The target was a beta-lactamase-related domain-containing protein from a Nitrospirota bacterium.

Target sequence: MKHKLKGNYEREREVWLDGERLDPKPSQKYHNHSPDGFNWGYLGSGCAQLALAIMLKLTGEAVGYQMFKEKVIAGLPQGESFEIEFEL

Starting antibody Fv, numbered sequentially along each chain: VH: EVQLVQSGAEVKKPGASVKVSCKASGYTSTSNAFHWVRQAPGQGLEWMGRILLDSGNTNYAQKFQGRVTMTRDTSISTAYMELSRLRSDDTAVYYCARRYFAYWGQGTLVTVSS VL: QSVLTQPPSVSEAPRQRVTISCSGSSSNIVISSVHWYQQLPGKAPKLLIYYNDKRAAGVSDRFSGSKSGTSASLAISGLQSEDEADYYCAATDVSLRAWVFGGGTKLTVL

A model of the two together, with the target as the first chain:
């Protein structure tokens, strides 16, 4: 199943998953990698937080989020807005 | 609205370096990327890399790694691209661009000849 | 050799429709959005289409973009002589962690 992910770097790095704003708080409550919320384009805590939030939202589980970070999130354009499609 | 104004044309000899500037106006954010793209005569567009204004972090295309240096001065909203050890096939128009290349500078012709 | 492959040239008669392809891979077109640019002779490129299918401000609805699998397409309907230009696609490549451009397509309106 294809999903759409959008990041708006200039609007406080807000993220939209399948047309819905992705709130950092639920994934932070599960495991707080990044108190400042989401980031992308490198291997770091904001990117881990984003990957965790996506996996929890789409699958209900954290399984595989570090691999998703490495394969997808870290390759996004750091410091810039983006719009991508992906499949789990 | 964003305008990108680049420094003027340059003529260089092989082995020299060139530094091109790109000044943004009509824009107040310090967290944006400045991209550099070149185009040799009769050829296509080639991404060289980018610098983030807010952090100074850089990402260079592999082809230019070790020859290109990108810097910025946030106080004057200006990005710089320096290409060293020039050779004749570096002759091209060098563009700065921003925001998935929605905004382009006017281009800077760099000619490398003996 | 461009990471994204475009035909070097295409041609079509006035008032007709043409498509320009951009072929890539799972590390770029499949996952990343595709953007399209028009470059008139002696000018900087101009954004036409962004995020696969959105038209930039002021761009005629004769221009449209689409994406399927590893390929993206720019379509131009109602061809006019002023559409003669070079056209480029671009996307990020998540494996290279870089922006990549297609090799460009010269459009001739016969």

All structures, and every verdict on whether a mutation helped binding, were computed rather than measured.

## Round 1

We began with heavy-chain R99->K in CDR-H3 and light-chain R97->Q in CDR-L3. The first arginine had no steady target contact, and the second grazed target E70, A74 and G75.

The pair ranked higher and became the running best. K99 brushed target E80, while Q97 hydrogen-bonded to the backbone of target A74 and light-chain T92 to that of G75. These bonds at the end of a target helix may have outweighed a loosening of light-chain I31 from target I84, E85 and F86.

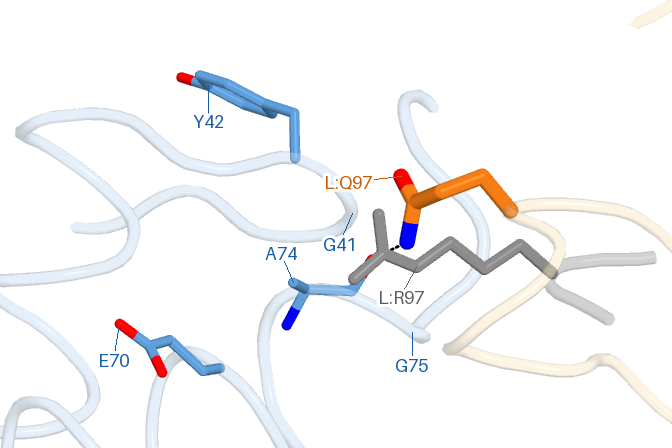
Light-chain R97->Q near target E70, A74 and G75, with the old side chain gray, the new one orange and the target blue. Here and below, any dashes link polar atoms that lie close in one sampled model; the text goes by what most predictions agree on, which may be fewer bonds.

## Round 2

Next came heavy-chain R50->S and L52->V in CDR-H2. R50 had hydrogen-bonded to target Q78, and L52 had rested against Q78 and G79.

This design outperformed the running best in silico and replaced it. S50 made no steady contact, V52 kept the leucine's partners, and light-chain K54 lost its salt bridge to target E83. However, light-chain T92 and W99 now pressed against target P77, and V94 against K71. Smaller side chains perhaps let the target loop settle closer.

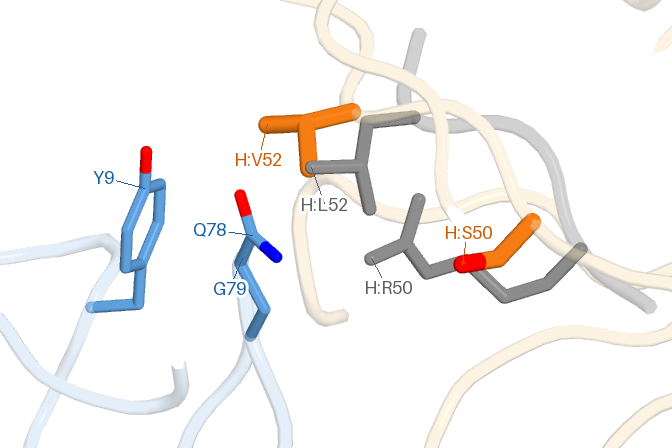
Heavy-chain R50->S and L52->V beside target Y9, Q78 and G79.

## Round 3

Heavy-chain N32->W was paired with light-chain Y51->L. N32, in CDR-H1, had lain against target Y9 and shared a backbone hydrogen bond with G79. Y51, in CDR-L2, had covered target F82 and E83.

The variant ranked far lower. It could not be placed reliably on the target, so there were no new contacts to read. Tryptophan may have been too bulky, or leucine a poor substitute for a flat ring.

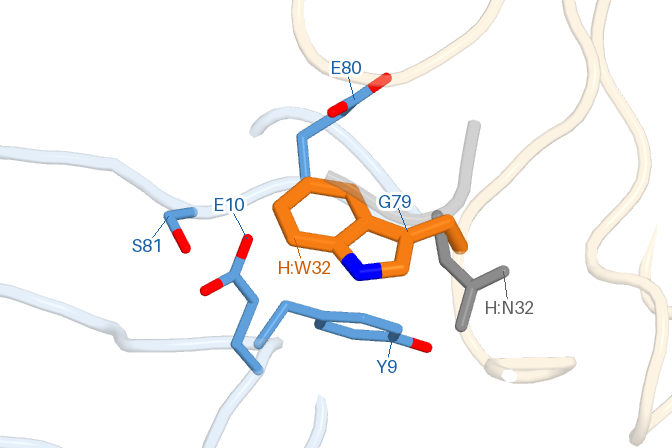
Heavy-chain N32->W with target Y9, E10, G79, E80 and S81.

## Round 4

In CDR-L1 we had light-chain I31->S and S33->I. I31 had lightly touched target K71, V72, I84 and E85, and S33 had hydrogen-bonded to the backbone of target E83.

The swap underperformed badly in silico and gave no dependable binding mode. Plausibly the chemistry was mismatched at both sites: serine offered little to a hydrophobic patch, and the isoleucine side chain could not hydrogen-bond to a strand's backbone.

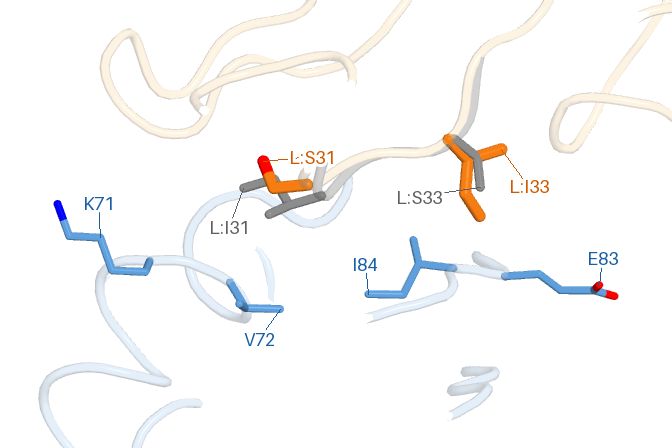
Light-chain I31->S and S33->I, laid onto the earlier design's pose, with target K71, V72, E83 and I84.

## Round 5

Light-chain T92->Y and V94->I both lay in CDR-L3. T92 had bonded to the backbone of target G75 and leaned on P77, while V94 had sat against target K71, A74 and G75.

The result ranked much lower. Y92 kept the threonine's contacts and added target L76, and I94 lay against V72 and G75. Heavy-chain K99 gained a salt bridge to target E10, but heavy-chain D54 lost its hydrogen bond to Y9, and light-chain Q97 its bond to A74. The extra bulk may have shifted the fit, though the contacts hardly explained so large a drop.

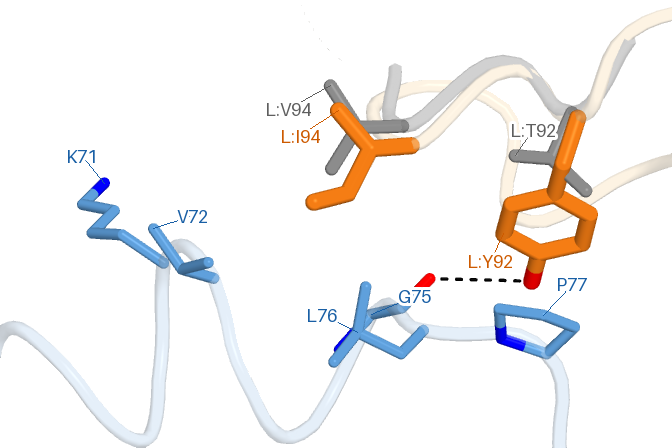
Light-chain T92->Y and V94->I near target K71, V72, G75, L76 and P77, with the old binder laid onto the new pose.

## Round 6

Heavy-chain S31->N and H35->S changed CDR-H1. Both original side chains had hydrogen-bonded to target E80, and the backbone of S31 had also bonded to target E10.

This pair ranked lower. N31 lay against target Y9 instead, and S35 only skimmed E80. Depriving that carboxylate of its hydrogen-bond donors was a likely cost.

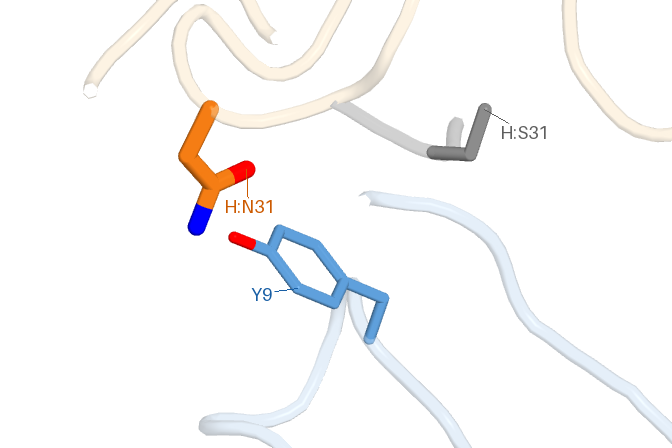
Heavy-chain S31->N beside target Y9, with the old binder laid onto the new pose.

## Round 7

Heavy-chain S31->Y came with light-chain Y51->F, replacing the serine bonded to target E10 and E80 and the tyrosine lying over F82 and E83.

The design ranked about level, and the running best stayed. Y31 gave up the serine's bonds and rested on target Y9, while F51 spanned target S81, F82 and E83. The ring at light-chain 51 therefore seemed to matter more than its hydroxyl. The bonds of heavy-chain S31 also looked replaceable, which pointed toward H35 in round 6.

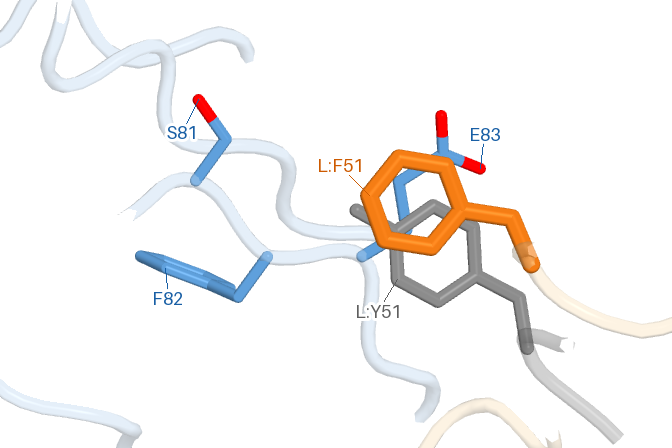
Light-chain Y51->F against target S81, F82 and E83.

## Round 8

We then had heavy-chain N32->Y and light-chain I31->Q. The asparagine had contacted target Y9 and G79, and the isoleucine had grazed target K71, V72, I84 and E85.

Together they underperformed in silico. Y32 kept the backbone bond to target G79 and touched both Y9 and E10, while Q31 remained in loose contact. The contacts offered no clear cause, although a polar amide may have suited the patch around target V72 and I84 poorly.

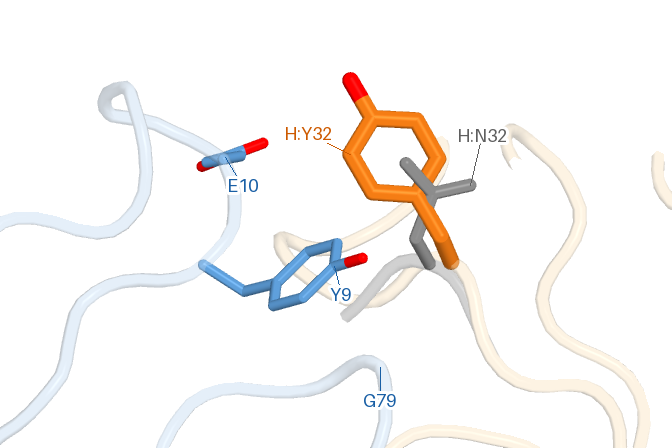
Heavy-chain N32->Y with target Y9, E10 and G79.

## Round 9

Heavy-chain T30->D was combined with S31->Y. T30 had just reached target E10, and S31 had bonded to E10 and E80.

The ranking fell far lower. D30 had no steady partner, Y31 merely brushed target G79, and light-chain Q97 lost its bond to target A74. Since Y31 had been tolerated in round 7, albeit with a different partner, suspicion fell on the aspartate, whose charge could have repelled target E10.

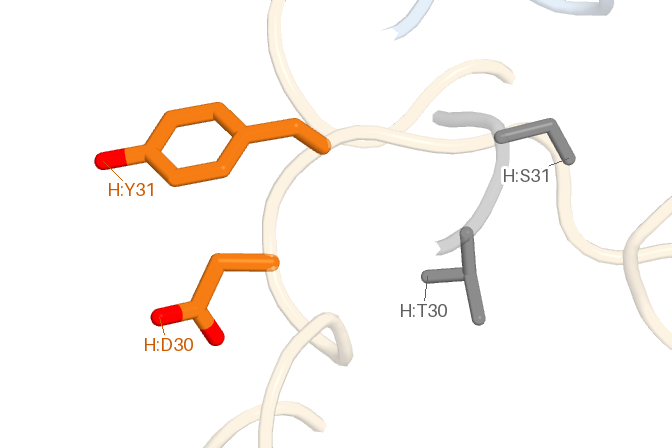
Heavy-chain T30->D and S31->Y, with the old binder laid onto the new pose and no target residue near enough to draw.

## Round 10

Heavy-chain S29->H accompanied light-chain Y51->L. S29 had made glancing contact with target E10, and Y51 had covered target F82 and E83.

This variant ranked far lower, with no trustworthy placement on the target. Leucine at light-chain 51 had given the same picture in round 3, strengthening the case for an aromatic ring, though it was never tested alone.

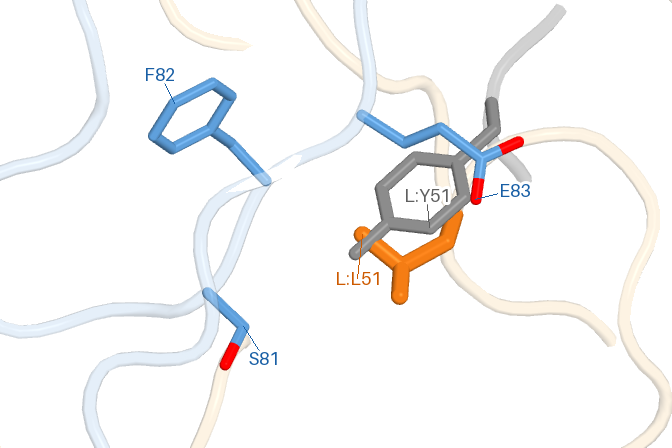
Light-chain Y51->L with target S81, F82 and E83.

## Round 11

In CDR-H3, heavy-chain K99->R and Y100->F replaced residues that had each only brushed target E80.

The ranking was essentially unchanged, and neither mutation was kept. R99 grazed target E10 and E80, and F100 bonded to E80 through its backbone. Both changes were conservative, and apparently neither side chain engaged the target much differently.

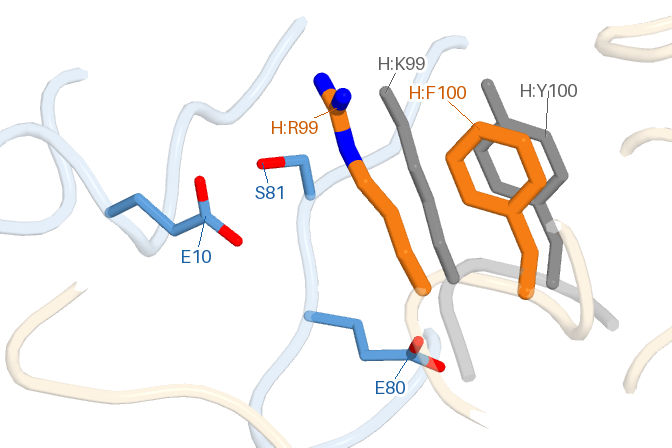
Heavy-chain K99->R and Y100->F near target E10, E80 and S81.

## Round 12

Heavy-chain H35->V went in with light-chain T92->S. H35 had hydrogen-bonded to target E80, and T92 had contacted the backbone of target G75 and the ring of P77.

In silico, the pair underperformed by a wide margin. V35 scarcely reached target E80, and S92 kept only a faint contact with P77. Valine could not donate the histidine's hydrogen bond, and serine lacked threonine's methyl group, so either loss could have contributed.

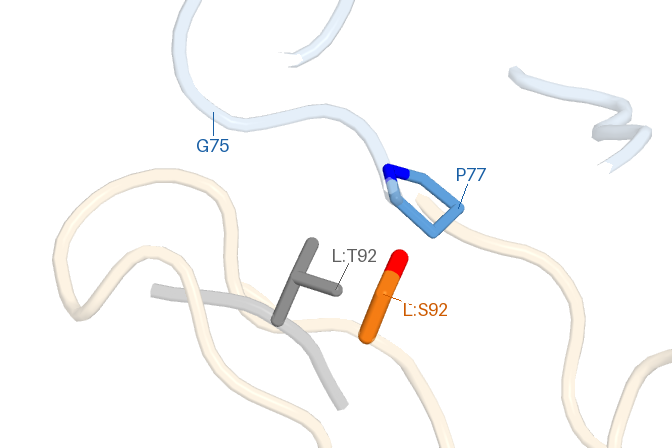
Light-chain T92->S beside target G75 and P77.

## Round 13

Heavy-chain N32->S and light-chain Y51->I revisited the contacts with target Y9 and G79, and with F82 and E83, respectively.

The design ranked much lower, even though light-chain K54 regained its salt bridge to target E83. S32 lost the backbone bond to target G79 and only skimmed Y9 and E10, while I51 kept E83 but lost F82. Both replacements probably covered too little of the target.

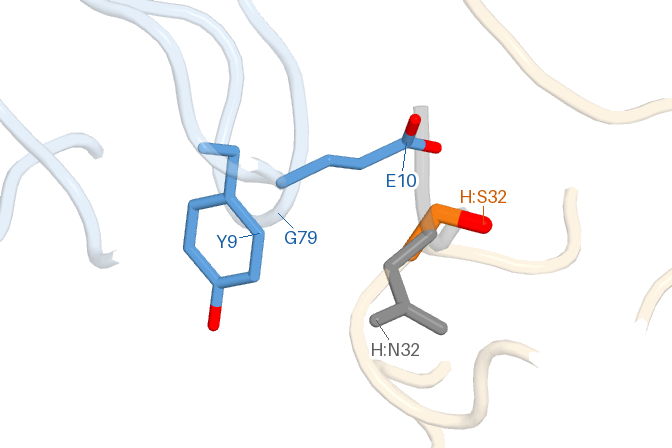
Heavy-chain N32->S with target Y9, E10 and G79.

## Round 14

Heavy-chain S31->A was joined by light-chain K54->E in CDR-L2. S31 had bonded to target E10 and E80, and K54 had lightly touched target E83.

This combination underperformed severely in silico. A31 rested against target Y9, and E54 had no steady contact. Because the serine's bonds had been dispensable in round 7, the likelier culprit was the negative charge placed near target E83.

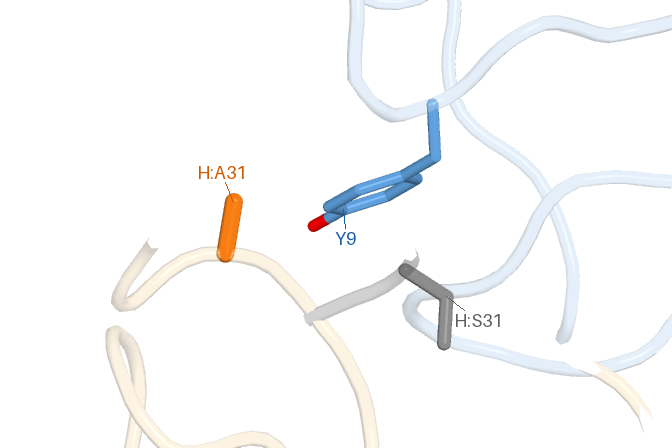
Heavy-chain S31->A beside target Y9, with the old binder laid onto the new pose.

## Round 15

Heavy-chain S29->G and A33->S both fell in CDR-H1. S29 had grazed target E10, and A33 had shared a backbone hydrogen bond with target G79.

The variant ranked lower. G29 made no steady contact, and S33 bonded to the backbone of target Q78 instead of G79. That exchange may have been unfavorable, or glycine may have made the binder loop too flexible.

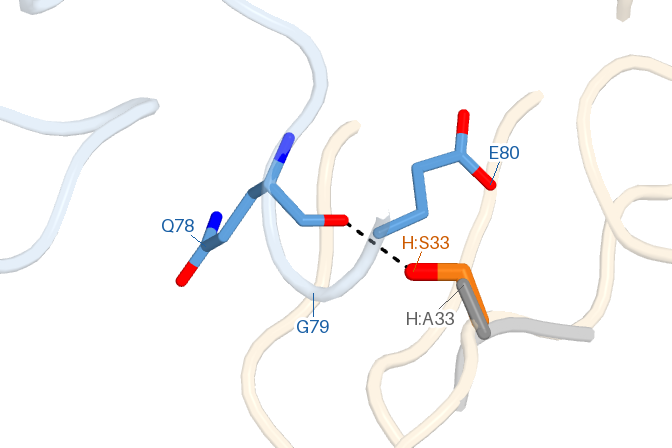
Heavy-chain A33->S near target Q78, G79 and E80.

## Round 16

Heavy-chain Y100->R was paired with light-chain Q97->R, which restored the starting residue. Y100 had only brushed target E80, and Q97 had bonded to the backbone of target A74.

This design ranked higher and became the running best. R100 formed a salt bridge and a backbone hydrogen bond with target E80. R97 lay along target L43, A74 and G75 and bonded to the backbone of E70. Elsewhere, heavy-chain N57 bonded to target Q78 and light-chain I31 regained its strand contacts, while heavy-chain D54 lost target Y9. Pairing a positive charge with E80 was an appealing explanation, but the two mutations were not separated.

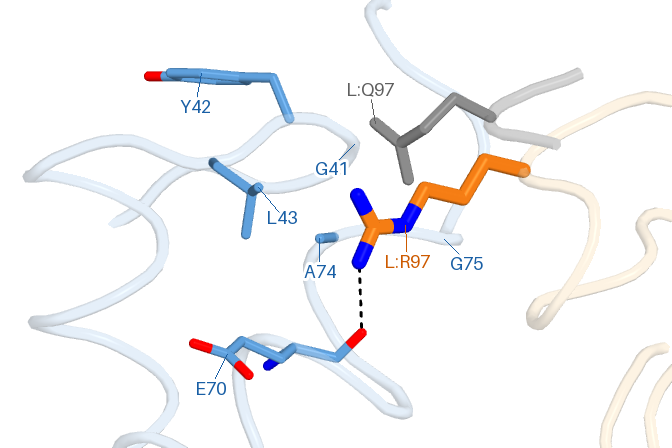
Light-chain Q97->R with target G41, Y42, L43, E70, A74 and G75.

## What the target asked for

The round 16 design was the overall best, ranking far higher than the start with a confidently predicted interface. It carried heavy-chain R50->S, L52->V, R99->K and Y100->R, and its light chain was back to the original.

Final sequence: VH: EVQLVQSGAEVKKPGASVKVSCKASGYTSTSNAFHWVRQAPGQGLEWMGSIVLDSGNTNYAQKFQGRVTMTRDTSISTAYMELSRLRSDDTAVYYCARKRFAYWGQGTLVTVSS VL: QSVLTQPPSVSEAPRQRVTISCSGSSSNIVISSVHWYQQLPGKAPKLLIYYNDKRAAGVSDRFSGSKSGTSASLAISGLQSEDEADYYCAATDVSLRAWVFGGGTKLTVL

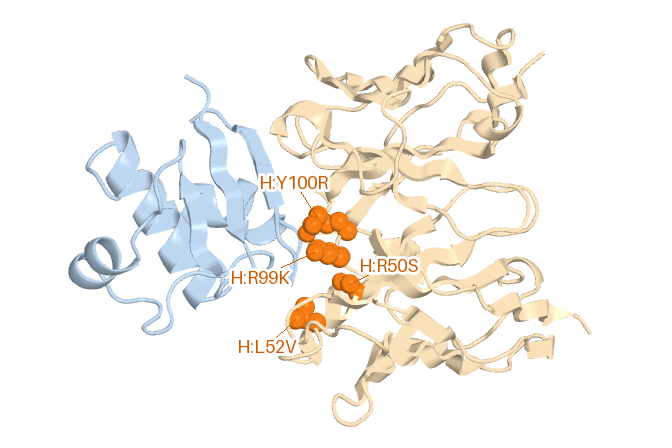
The final complex, with the target pale blue, the binder pale orange and side chains that differ from the start as orange spheres.

Every round changed two residues, so lessons about single positions remained inferences. On the heavy chain, the predictions favored surrounding target E80 with a hydrogen-bond donor at H35 and a positive charge at R100. They favored compact S50 and V52 near target Q78 and G79, A33 bonded to the G79 backbone, and a mid-sized polar N32 beside target E10.

On the light chain, they favored hydrophobic I31 against target V72, I84 and F86, a small hydroxyl-bearing S33 for the backbone of target E83, and an aromatic ring at position 51 over target F82. T92, V94 and W99 fitted around target G75 and P77, with the long R97 reaching the helix at E70 and A74.

The predictions argued against acidic residues near target E10 or E83, aliphatic replacements for light-chain Y51 and polar ones for light-chain I31. They also discouraged giving up heavy-chain H35 or resizing heavy-chain N32 and light-chain T92.